# Tuning an antibody against HprK-related kinase A

The surface this antibody covers on HprK-related kinase A, from Pseudomonadota, is mostly helical, with neighbouring loops at its edges. Several acidic side chains sit there among arginines and small hydrophobic residues. The binder is an Fv, made of a heavy (VH) and a light (VL) variable domain. All structures and binding effects here are computed, not measured, and may be mistaken.

Target sequence: MSSLAGTVSALAPDVFAERLREGLGLRIGPFDFRLRVRVPGLAHALHSLYGAHPVLDDERVFHGHVSLDEVRARWPGSPRRVRFRVDGRRPHEDRPIGHALAVLEWGLNLVIALRFHGWLLLHAAVLERDGRALVMPAMPGHGKTTLCAALAHRGWRLLSDEFGIVRPGSTDFVPLPRPMP

Starting design: VH: DVQLQESGPSLVKPSQTLSLTCSVTGDSITDGSWSWIRKFPGNRLEYMGYVFYHGSTSYNPSLKSRISITRDTSKNQYYLDLNSVTTEDTATYYCANTLRGYWGQGTLVTVSA VL: DIVLTQSPATLSVTPGNSVSLSCRASQSVGIYLHWYQQKSHESPRLLIKFATRRMSGIPSRFSGSGSGTDFTLSINSVETEDFGMYFCQQVLTSNSTFGGGTKLEIK

The two are predicted to dock like this:
Amino acid sequence: MSSLAGTVSALAPDVFAERLREGLGLRIGPFDFRLRVRVPGLAHALHSLYGAHPVLDDERVFHGHVSLDEVRARWPGSPRRVRFRVDGRRPHEDRPIGHALAVLEWGLNLVIALRFHGWLLLHAAVLERDGRALVMPAMPGHGKTTLCAALAHRGWRLLSDEFGIVRPGSTDFVPLPRPMP
Amino acid sequence: DVQLQESGPSLVKPSQTLSLTCSVTGDSITDGSWSWIRKFPGNRLEYMGYVFYHGSTSYNPSLKSRISITRDTSKNQYYLDLNSVTTEDTATYYCANTLRGYWGQGTLVTVSA
Amino acid sequence: DIVLTQSPATLSVTPGNSVSLSCRASQSVGIYLHWYQQKSHESPRLLIKFATRRMSGIPSRFSGSGSGTDFTLSINSVETEDFGMYFCQQVLTSNSTFGGGTKLEIK
């Protein structure tokens, strides 16, 4: 037993919280994640919810590196928000802090879908109408949001506002579900 | 920089309650665990307990009937109350966040008639 | 309670030489062990967290190794400011415990 291979429940809650702030390996099913969570109070909930999951040492290759951070308020009275990253990238905009757990679990499921089912991630907005997809590559500041809103008004369904998912060998797009409360 | 400072009496009579305050600057006590540790004569360290998220506490079982750790987040302070002290409670008392390496300077408390 | 046994109790060393301090746990604590230095009339100073992670501002001559039940703090080329007490602490459980300490003194 050269490194702790026990579960989350074997760690005191405050130790688990500190490991999460620095980065903690966690096995969820067959998937090895490295999680870094810096959101006040969230580690307490995660300690309970993931109690039976194995904690992993740092001497391995992880299937995904996931982080969730509280975003600094830009002005007094700003809503508190959280930012999700996977492998250093932001797959969606910041979300309200009250949604932090749902955002994290959505993000873990995204990694599972992308890394282990052979699906591809495109950096593009994807809309759908009548079984056909429109892919708009991301061009920051070039009116993508305005065009997406206009197309949504004209009966196109937004599948994703930042990333599209494609199965290898296919032109069919998989919807990227938005995080839910 | 984070600083922790203990304050309270240096002398307490047997059977009284030992009450100490830890004042924290540079970090918020609403995040992380904030503990009390004591060092007896002869260099033996004892972890007494902590207060954590939402004010939940964990205490050393040997002290659980006598110890209370509380906090006031508006003052960024947390407190130790140790009831029914005896001369065996004579020690240097530290406030600390041991997972982050923060320690106060320590305060010697002597329990004597 | 998880008992931590430090050895030796006292270690005499000439400045410039290297030393190793041992901490053994009565049951596995994984990597959840801290090392402290405490000089006379000072607070404990965290040197190494989680067995091997050297804290910011701690000289590189300090290093930690081990996992499970056997842990070592190494001091490469001891300097005169390094003399004092060294403690280990297990931080796996909420009822945390400390070792009895090793006194590092000038030979």

Numbering runs sequentially along each chain and follows no antibody scheme. Binder residues carry VH or VL, and residues without a prefix belong to the target. Each step applies a few swaps to the reference, the best design so far, and is judged against it.

1. VH Ser33Thr alters a CDR-H1 serine that hydrogen bonds to Asp14. VL Tyr32Pro replaces a CDR-L1 tyrosine that lies against Leu11, Val15 and Arg19 and hydrogen bonds to that arginine. The pair is predicted to diminish binding sharply, and the starting design remains the reference. The complex cannot be modelled reliably, so there are no new contacts to read. Proline may cost both the ring's broad contact surface and the loop's shape, though the two swaps cannot be separated.

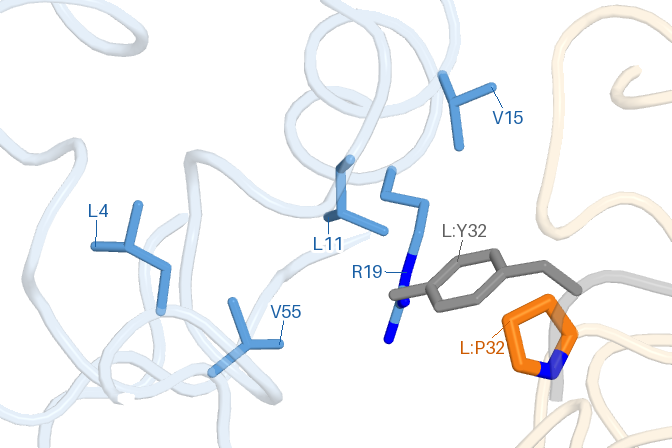
VL Tyr32Pro, with the old side chain in gray, the new one in orange, and target residues including Leu11, Val15 and Arg19 in blue. Each close-up shows one of several predicted models, with close polar atoms joined by dashes; the discussion ignores those that don't recur across predictions.

2. VH Ser33Leu changes the same partner of Asp14, while VL Leu92Thr changes a CDR-L3 residue whose backbone hydrogen bonds to that of Ala12. This is expected to hurt, and neither swap is kept. The threonine preserves the backbone bond, but VH Leu33 can only rest against Asp14. Nearby, VL Tyr32 moves its hydrogen bond from Arg19 to Asp57. Covering a carboxylate with hydrocarbon while removing its hydrogen bond donor is a plausible cost.

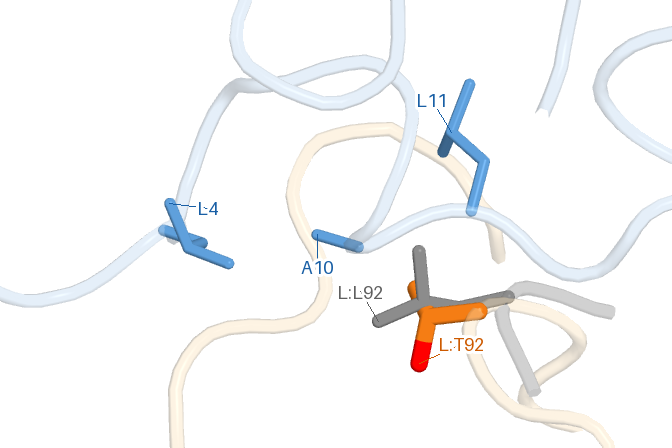
VL Leu92Thr beside target Leu4, Ala10 and Leu11.

3. VH Phe52Tyr adds a hydroxyl to a CDR-H2 ring that contacts Pro13, Asp14 and Ala17. VL Ser96Arg replaces a CDR-L3 serine with no lasting contact. The modelled interface improves, and this design becomes the reference. The tyrosine stays on Pro13 and Asp14, and VL Arg96 forms a salt bridge with Asp14, although the backbone bond to Ala12 goes. The new charge pair is an appealing explanation, but either swap could contribute.

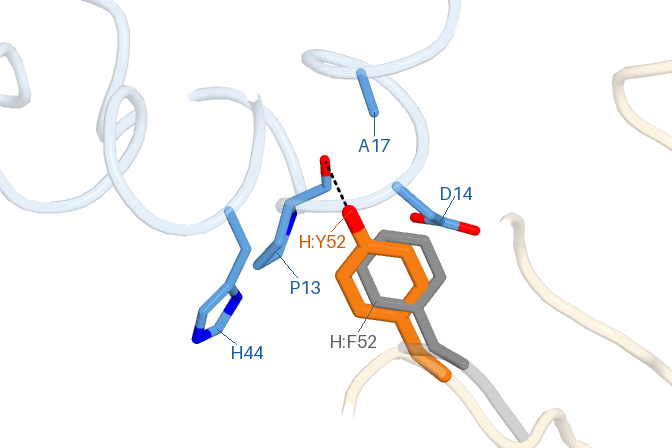
VH Phe52Tyr with target Pro13, Asp14, Ala17 and His44.

4. VH Asp31Asn neutralizes a CDR-H1 residue that grazes Arg21, Pro40 and Gly41, and VH Tyr52Asp replaces the ring on Pro13 and Asp14. The combination is predicted to be neutral, so the reference stands. The asparagine just reaches Pro40, VH Asp52 makes no regular contact, and VH Tyr50 leaves Asp14. VH Tyr53 gives up Gly41 but gains Pro13 and a hydrogen bond to His44, which may compensate.

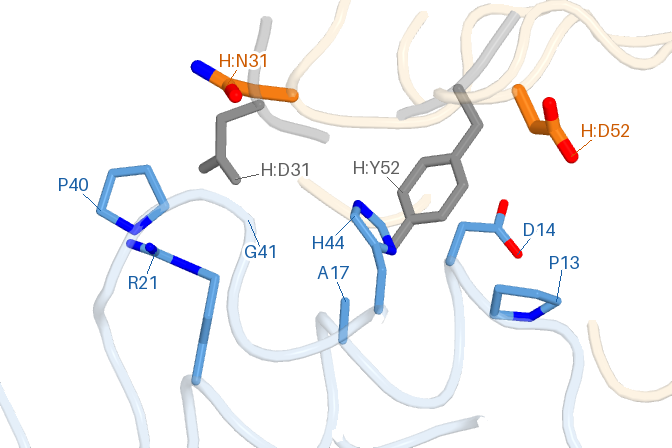
VH Tyr52Asp and VH Asp31Asn near target Pro13, Asp14, Arg21, Pro40 and Gly41.

5. VH Tyr53Thr removes a CDR-H2 ring from Gly41 and His44. VH Leu99His changes a CDR-H3 residue lying on Asp14, Val15 and Glu18, and VL Tyr32Met replaces the ring over Leu11, Val15 and Arg19. Together they are predicted to be deleterious and are dropped. The histidine hydrogen bonds to Asp14, but neither it nor the methionine holds Val15. The threonine only skims His44, and VL Lys49 loses its salt bridge to Glu18. These losses probably outweigh the added bond.

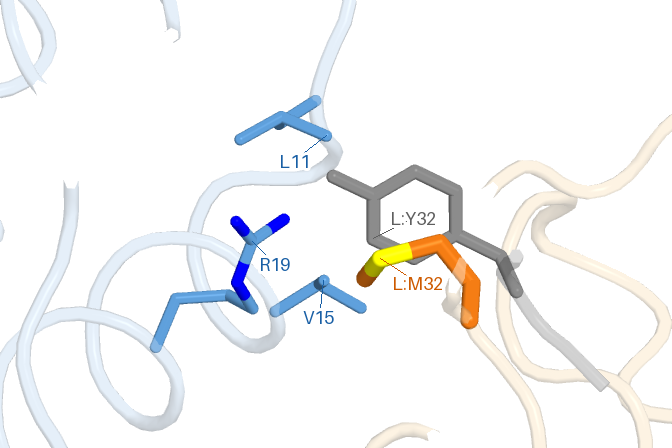
VL Tyr32Met against target Leu11, Val15 and Arg19.

6. VH Arg100Ser removes a CDR-H3 charge that pairs with Glu18 but also presses against Arg21. With it come VH His54Gly, at a CDR-H2 position without stable contact, and VL Val91Asp, at a CDR-L3 position that brushes Val15. The trio is predicted to boost binding and is carried forward. Neither the serine nor the glycine engages the target, VL Asp91 settles against Val15, and VL Ile31 and VL Tyr32 reach Asp57, the tyrosine shifting its hydrogen bond there from Arg19. Relief of repulsion between the arginines may be worth more than the lost salt bridge, though the VL changes could matter too.

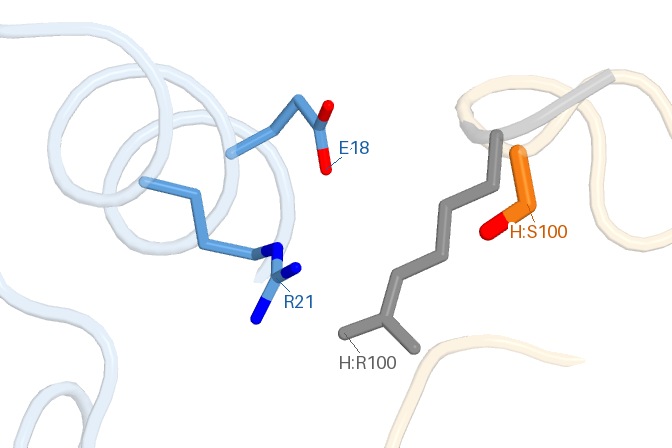
VH Arg100Ser with target Glu18 and Arg21.

7. VH Tyr52Arg replaces the ring that covers Pro13 and Asp14 and now hydrogen bonds to the Pro13 backbone. VL Leu92Ile reshapes a side chain at the fringe of Ala10 and Leu11. The modelled interface deteriorates badly, leaving the reference unchanged. The arginine retains only the contact with Pro13, without the hydrogen bond, and the isoleucine stays peripheral. No salt bridge to Asp14 appears, so the site may have trouble housing a long cation left without a partner.

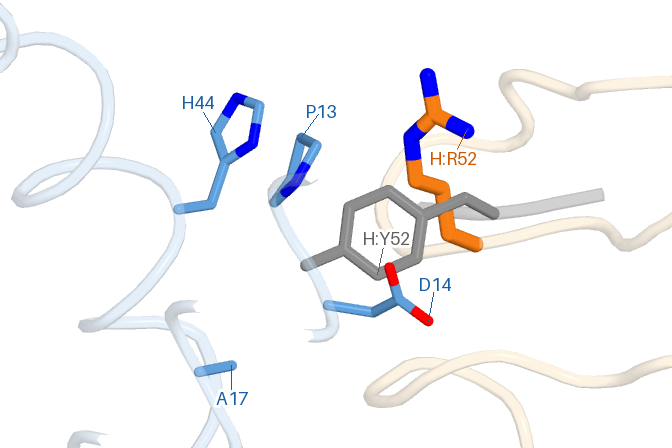
VH Tyr52Arg near target Pro13, Asp14, Ala17 and His44.

8. VL Phe50Val shrinks a CDR-L2 residue spanning Val15, Glu18, Arg19 and Glu22, and VL Leu92Val shortens the leucine near Ala10 and Leu11. Predicted binding is about the same, and the swaps are not adopted. VL Val50 loses the ring's contacts, while VL Val92 restores the backbone bond to Ala12. Either the changes offset each other or the ring contributes less than its footprint suggests.

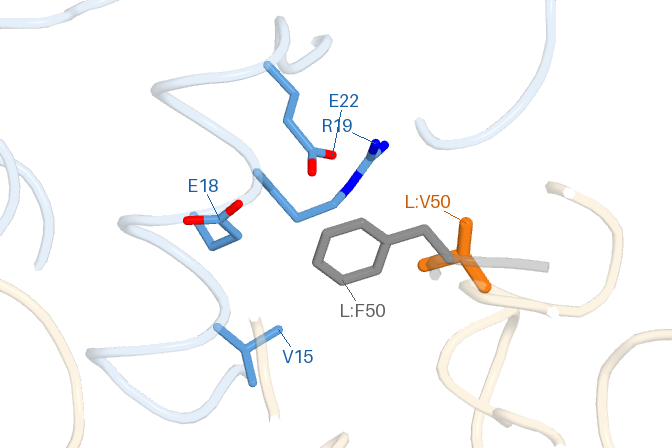
VL Phe50Val facing target Val15, Glu18, Arg19 and Glu22.

9. VH Ser58Ala in CDR-H2, VH Asn97Trp in CDR-H3 and VL Thr93Gly in CDR-L3 all replace residues with no consistent target contact. They are expected to help, and all three enter the reference. The tryptophan lightly brushes Arg21, and the other two still make no regular contact. The contacts do not explain this gain, which might come from loop shape.

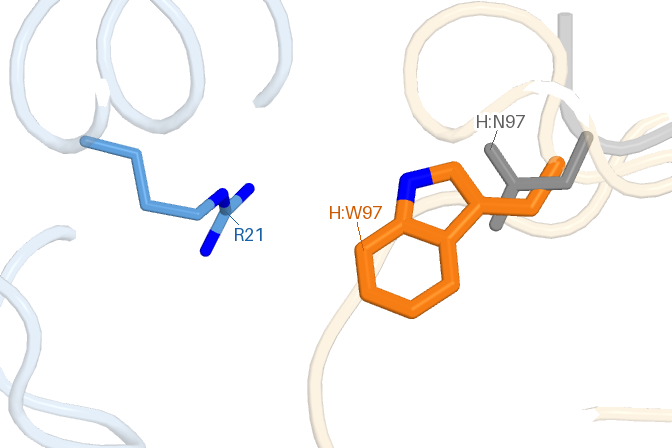
VH Asn97Trp beside target Arg21.

10. VL Ser28Ile changes a CDR-L1 residue off the interface, VL Phe50Tyr extends the ring now on Glu18 and Arg19, and VL Leu92Gln replaces the leucine skirting Ala10 and Leu11. The set is predicted to be strongly deleterious and is discarded. The isoleucine stays out of contact and the glutamine makes the backbone bond to Ala12. The tyrosine keeps only Arg19, while VL Ile31 loosens from Arg19 and VL Lys49 from Glu22. The added hydroxyl may disturb this patch, but its effect is not isolated.

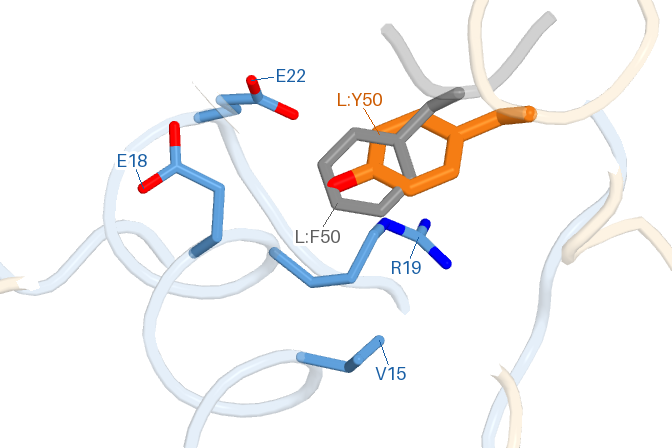
VL Phe50Tyr with target Val15, Glu18, Arg19 and Glu22.

11. VH Asp31Met replaces an aspartate that now rests on Pro40 and hydrogen bonds to the Gly41 backbone. VH Tyr52Leu replaces the ring on Pro13 and Asp14. Little change in binding is expected, and the reference holds. Methionine still meets Pro40 and leucine still covers Pro13 and Asp14, although both hydrogen bonds to the target backbone go and VH Tyr50 slips off Asp14. Nonpolar contact appears to be an adequate substitute here.

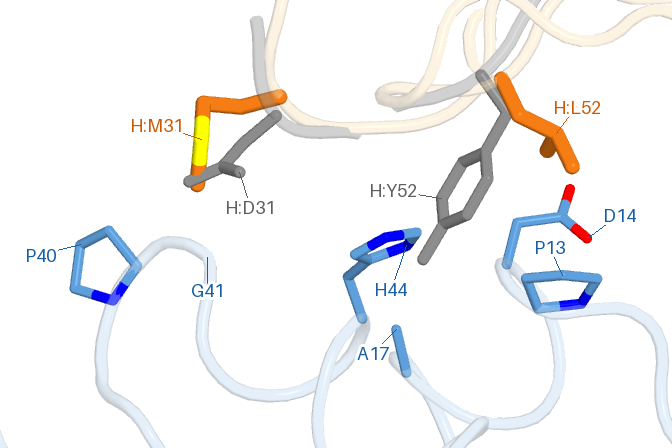
VH Tyr52Leu and VH Asp31Met near target Pro13, Asp14, Pro40 and Gly41.

12. VH Tyr53Thr takes the ring off His44, and VL Ser28His changes the noncontacting serine. VL Lys49Asn removes a framework lysine that forms salt bridges with Glu18 and Glu22. These swaps are predicted to diminish binding and are left behind. The threonine still contacts His44, the histidine finds no partner, and the asparagine hydrogen bonds to Glu22. That neutral bond probably cannot replace the charge pairing, even with VL Phe50 and VL Arg53 adding contacts to Glu22.

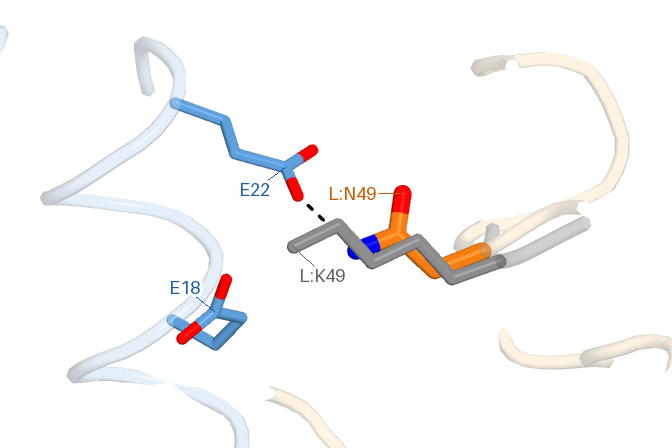
VL Lys49Asn opposite target Glu18 and Glu22.

13. VH Tyr53Pro replaces the same ring on His44, and VL Ser28Asp puts a charge where the serine makes no contact. The pair is expected to hurt a great deal, so the reference stays. The proline scarcely reaches His44, and the aspartate only grazes Ser2 and Leu4. VH Ser33 loses its hydrogen bond to Asp14, VH Tyr50 its contact there, and VH Tyr52 its bond to Pro13. Such spreading losses suggest that proline distorts CDR-H2.

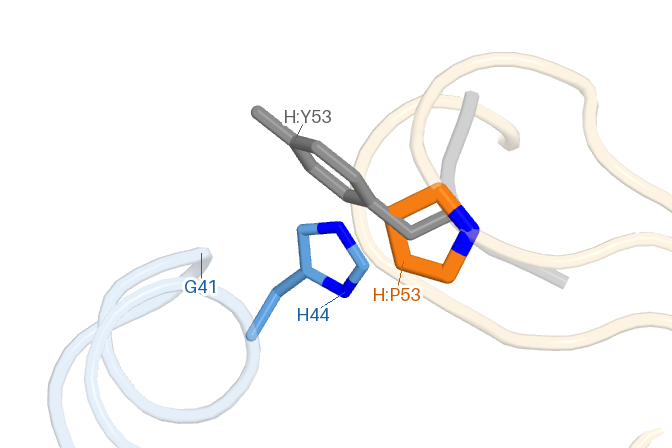
VH Tyr53Pro beside target Gly41 and His44.

14. VH Asp31Ser shortens the residue on Pro40 and Gly41, and VH Tyr52Leu again replaces the ring on Pro13 and Asp14. The modelled interface is about as good as before, and neither swap is retained. The leucine keeps both neighbours, VH Tyr50 again leaves Asp14, and the serine makes no lasting contact. Since methionine and serine fare alike alongside this leucine, touching Pro40 seems to matter little.

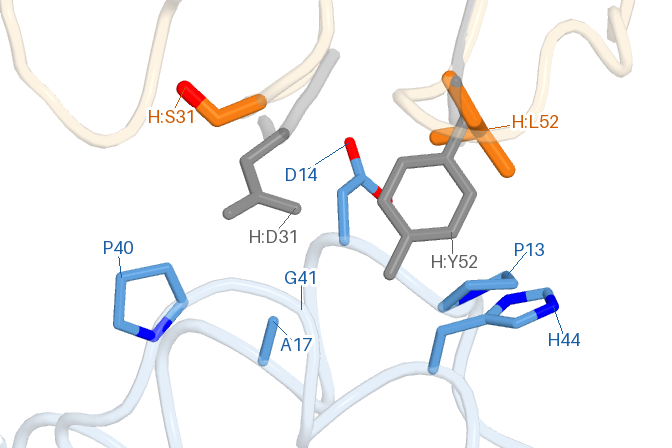
VH Tyr52Leu and VH Asp31Ser with target Pro13, Asp14, Pro40 and Gly41.

The best design overall comes from step 9 and is predicted to be far better than the start, with a confidently modelled interface. In VH it carries Phe52Tyr, His54Gly, Ser58Ala, Asn97Trp and Arg100Ser, and in VL it carries Val91Asp, Thr93Gly and Ser96Arg.

Final design: VH: DVQLQESGPSLVKPSQTLSLTCSVTGDSITDGSWSWIRKFPGNRLEYMGYVYYGGSTAYNPSLKSRISITRDTSKNQYYLDLNSVTTEDTATYYCAWTLSGYWGQGTLVTVSA VL: DIVLTQSPATLSVTPGNSVSLSCRASQSVGIYLHWYQQKSHESPRLLIKFATRRMSGIPSRFSGSGSGTDFTLSINSVETEDFGMYFCQQDLGSNRTFGGGTKLEIK

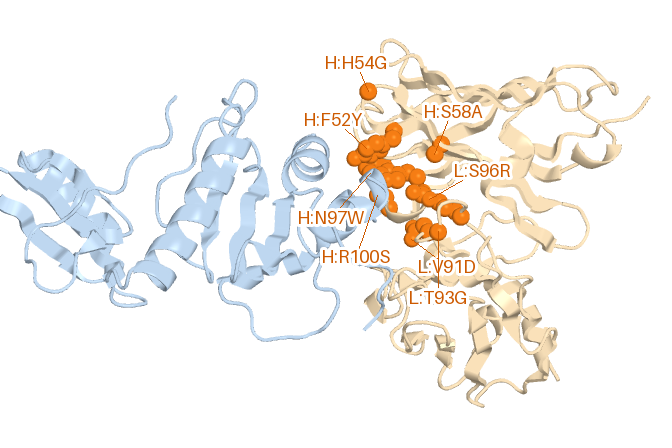
The final complex, with the target in pale blue, the binder in pale orange, and side chains that differ from the start as orange spheres.

The predictions favor a binder that gives the target's acids well-placed partners: a small hydrogen bond donor at VH 33 and an arginine at VL 96 for Asp14, a lysine at VL 49 for Glu18 and Glu22, and VL Arg53 beside Glu22. Around these, they favor tyrosine at VL 32 across Leu11, Val15, Arg19 and Asp57, tyrosine at VH 53 on His44, and leucine at VH 99 on Glu18. VH 31 is permissive, and VH 52 tolerates leucine or aspartate in place of tyrosine.

They disfavor proline at VL 32 or VH 53, a bulky hydrophobe at VH 33, and arginine at VH 52 or at VH 100, next to Arg21. Because every step combines swaps, each preference for a single position remains an inference.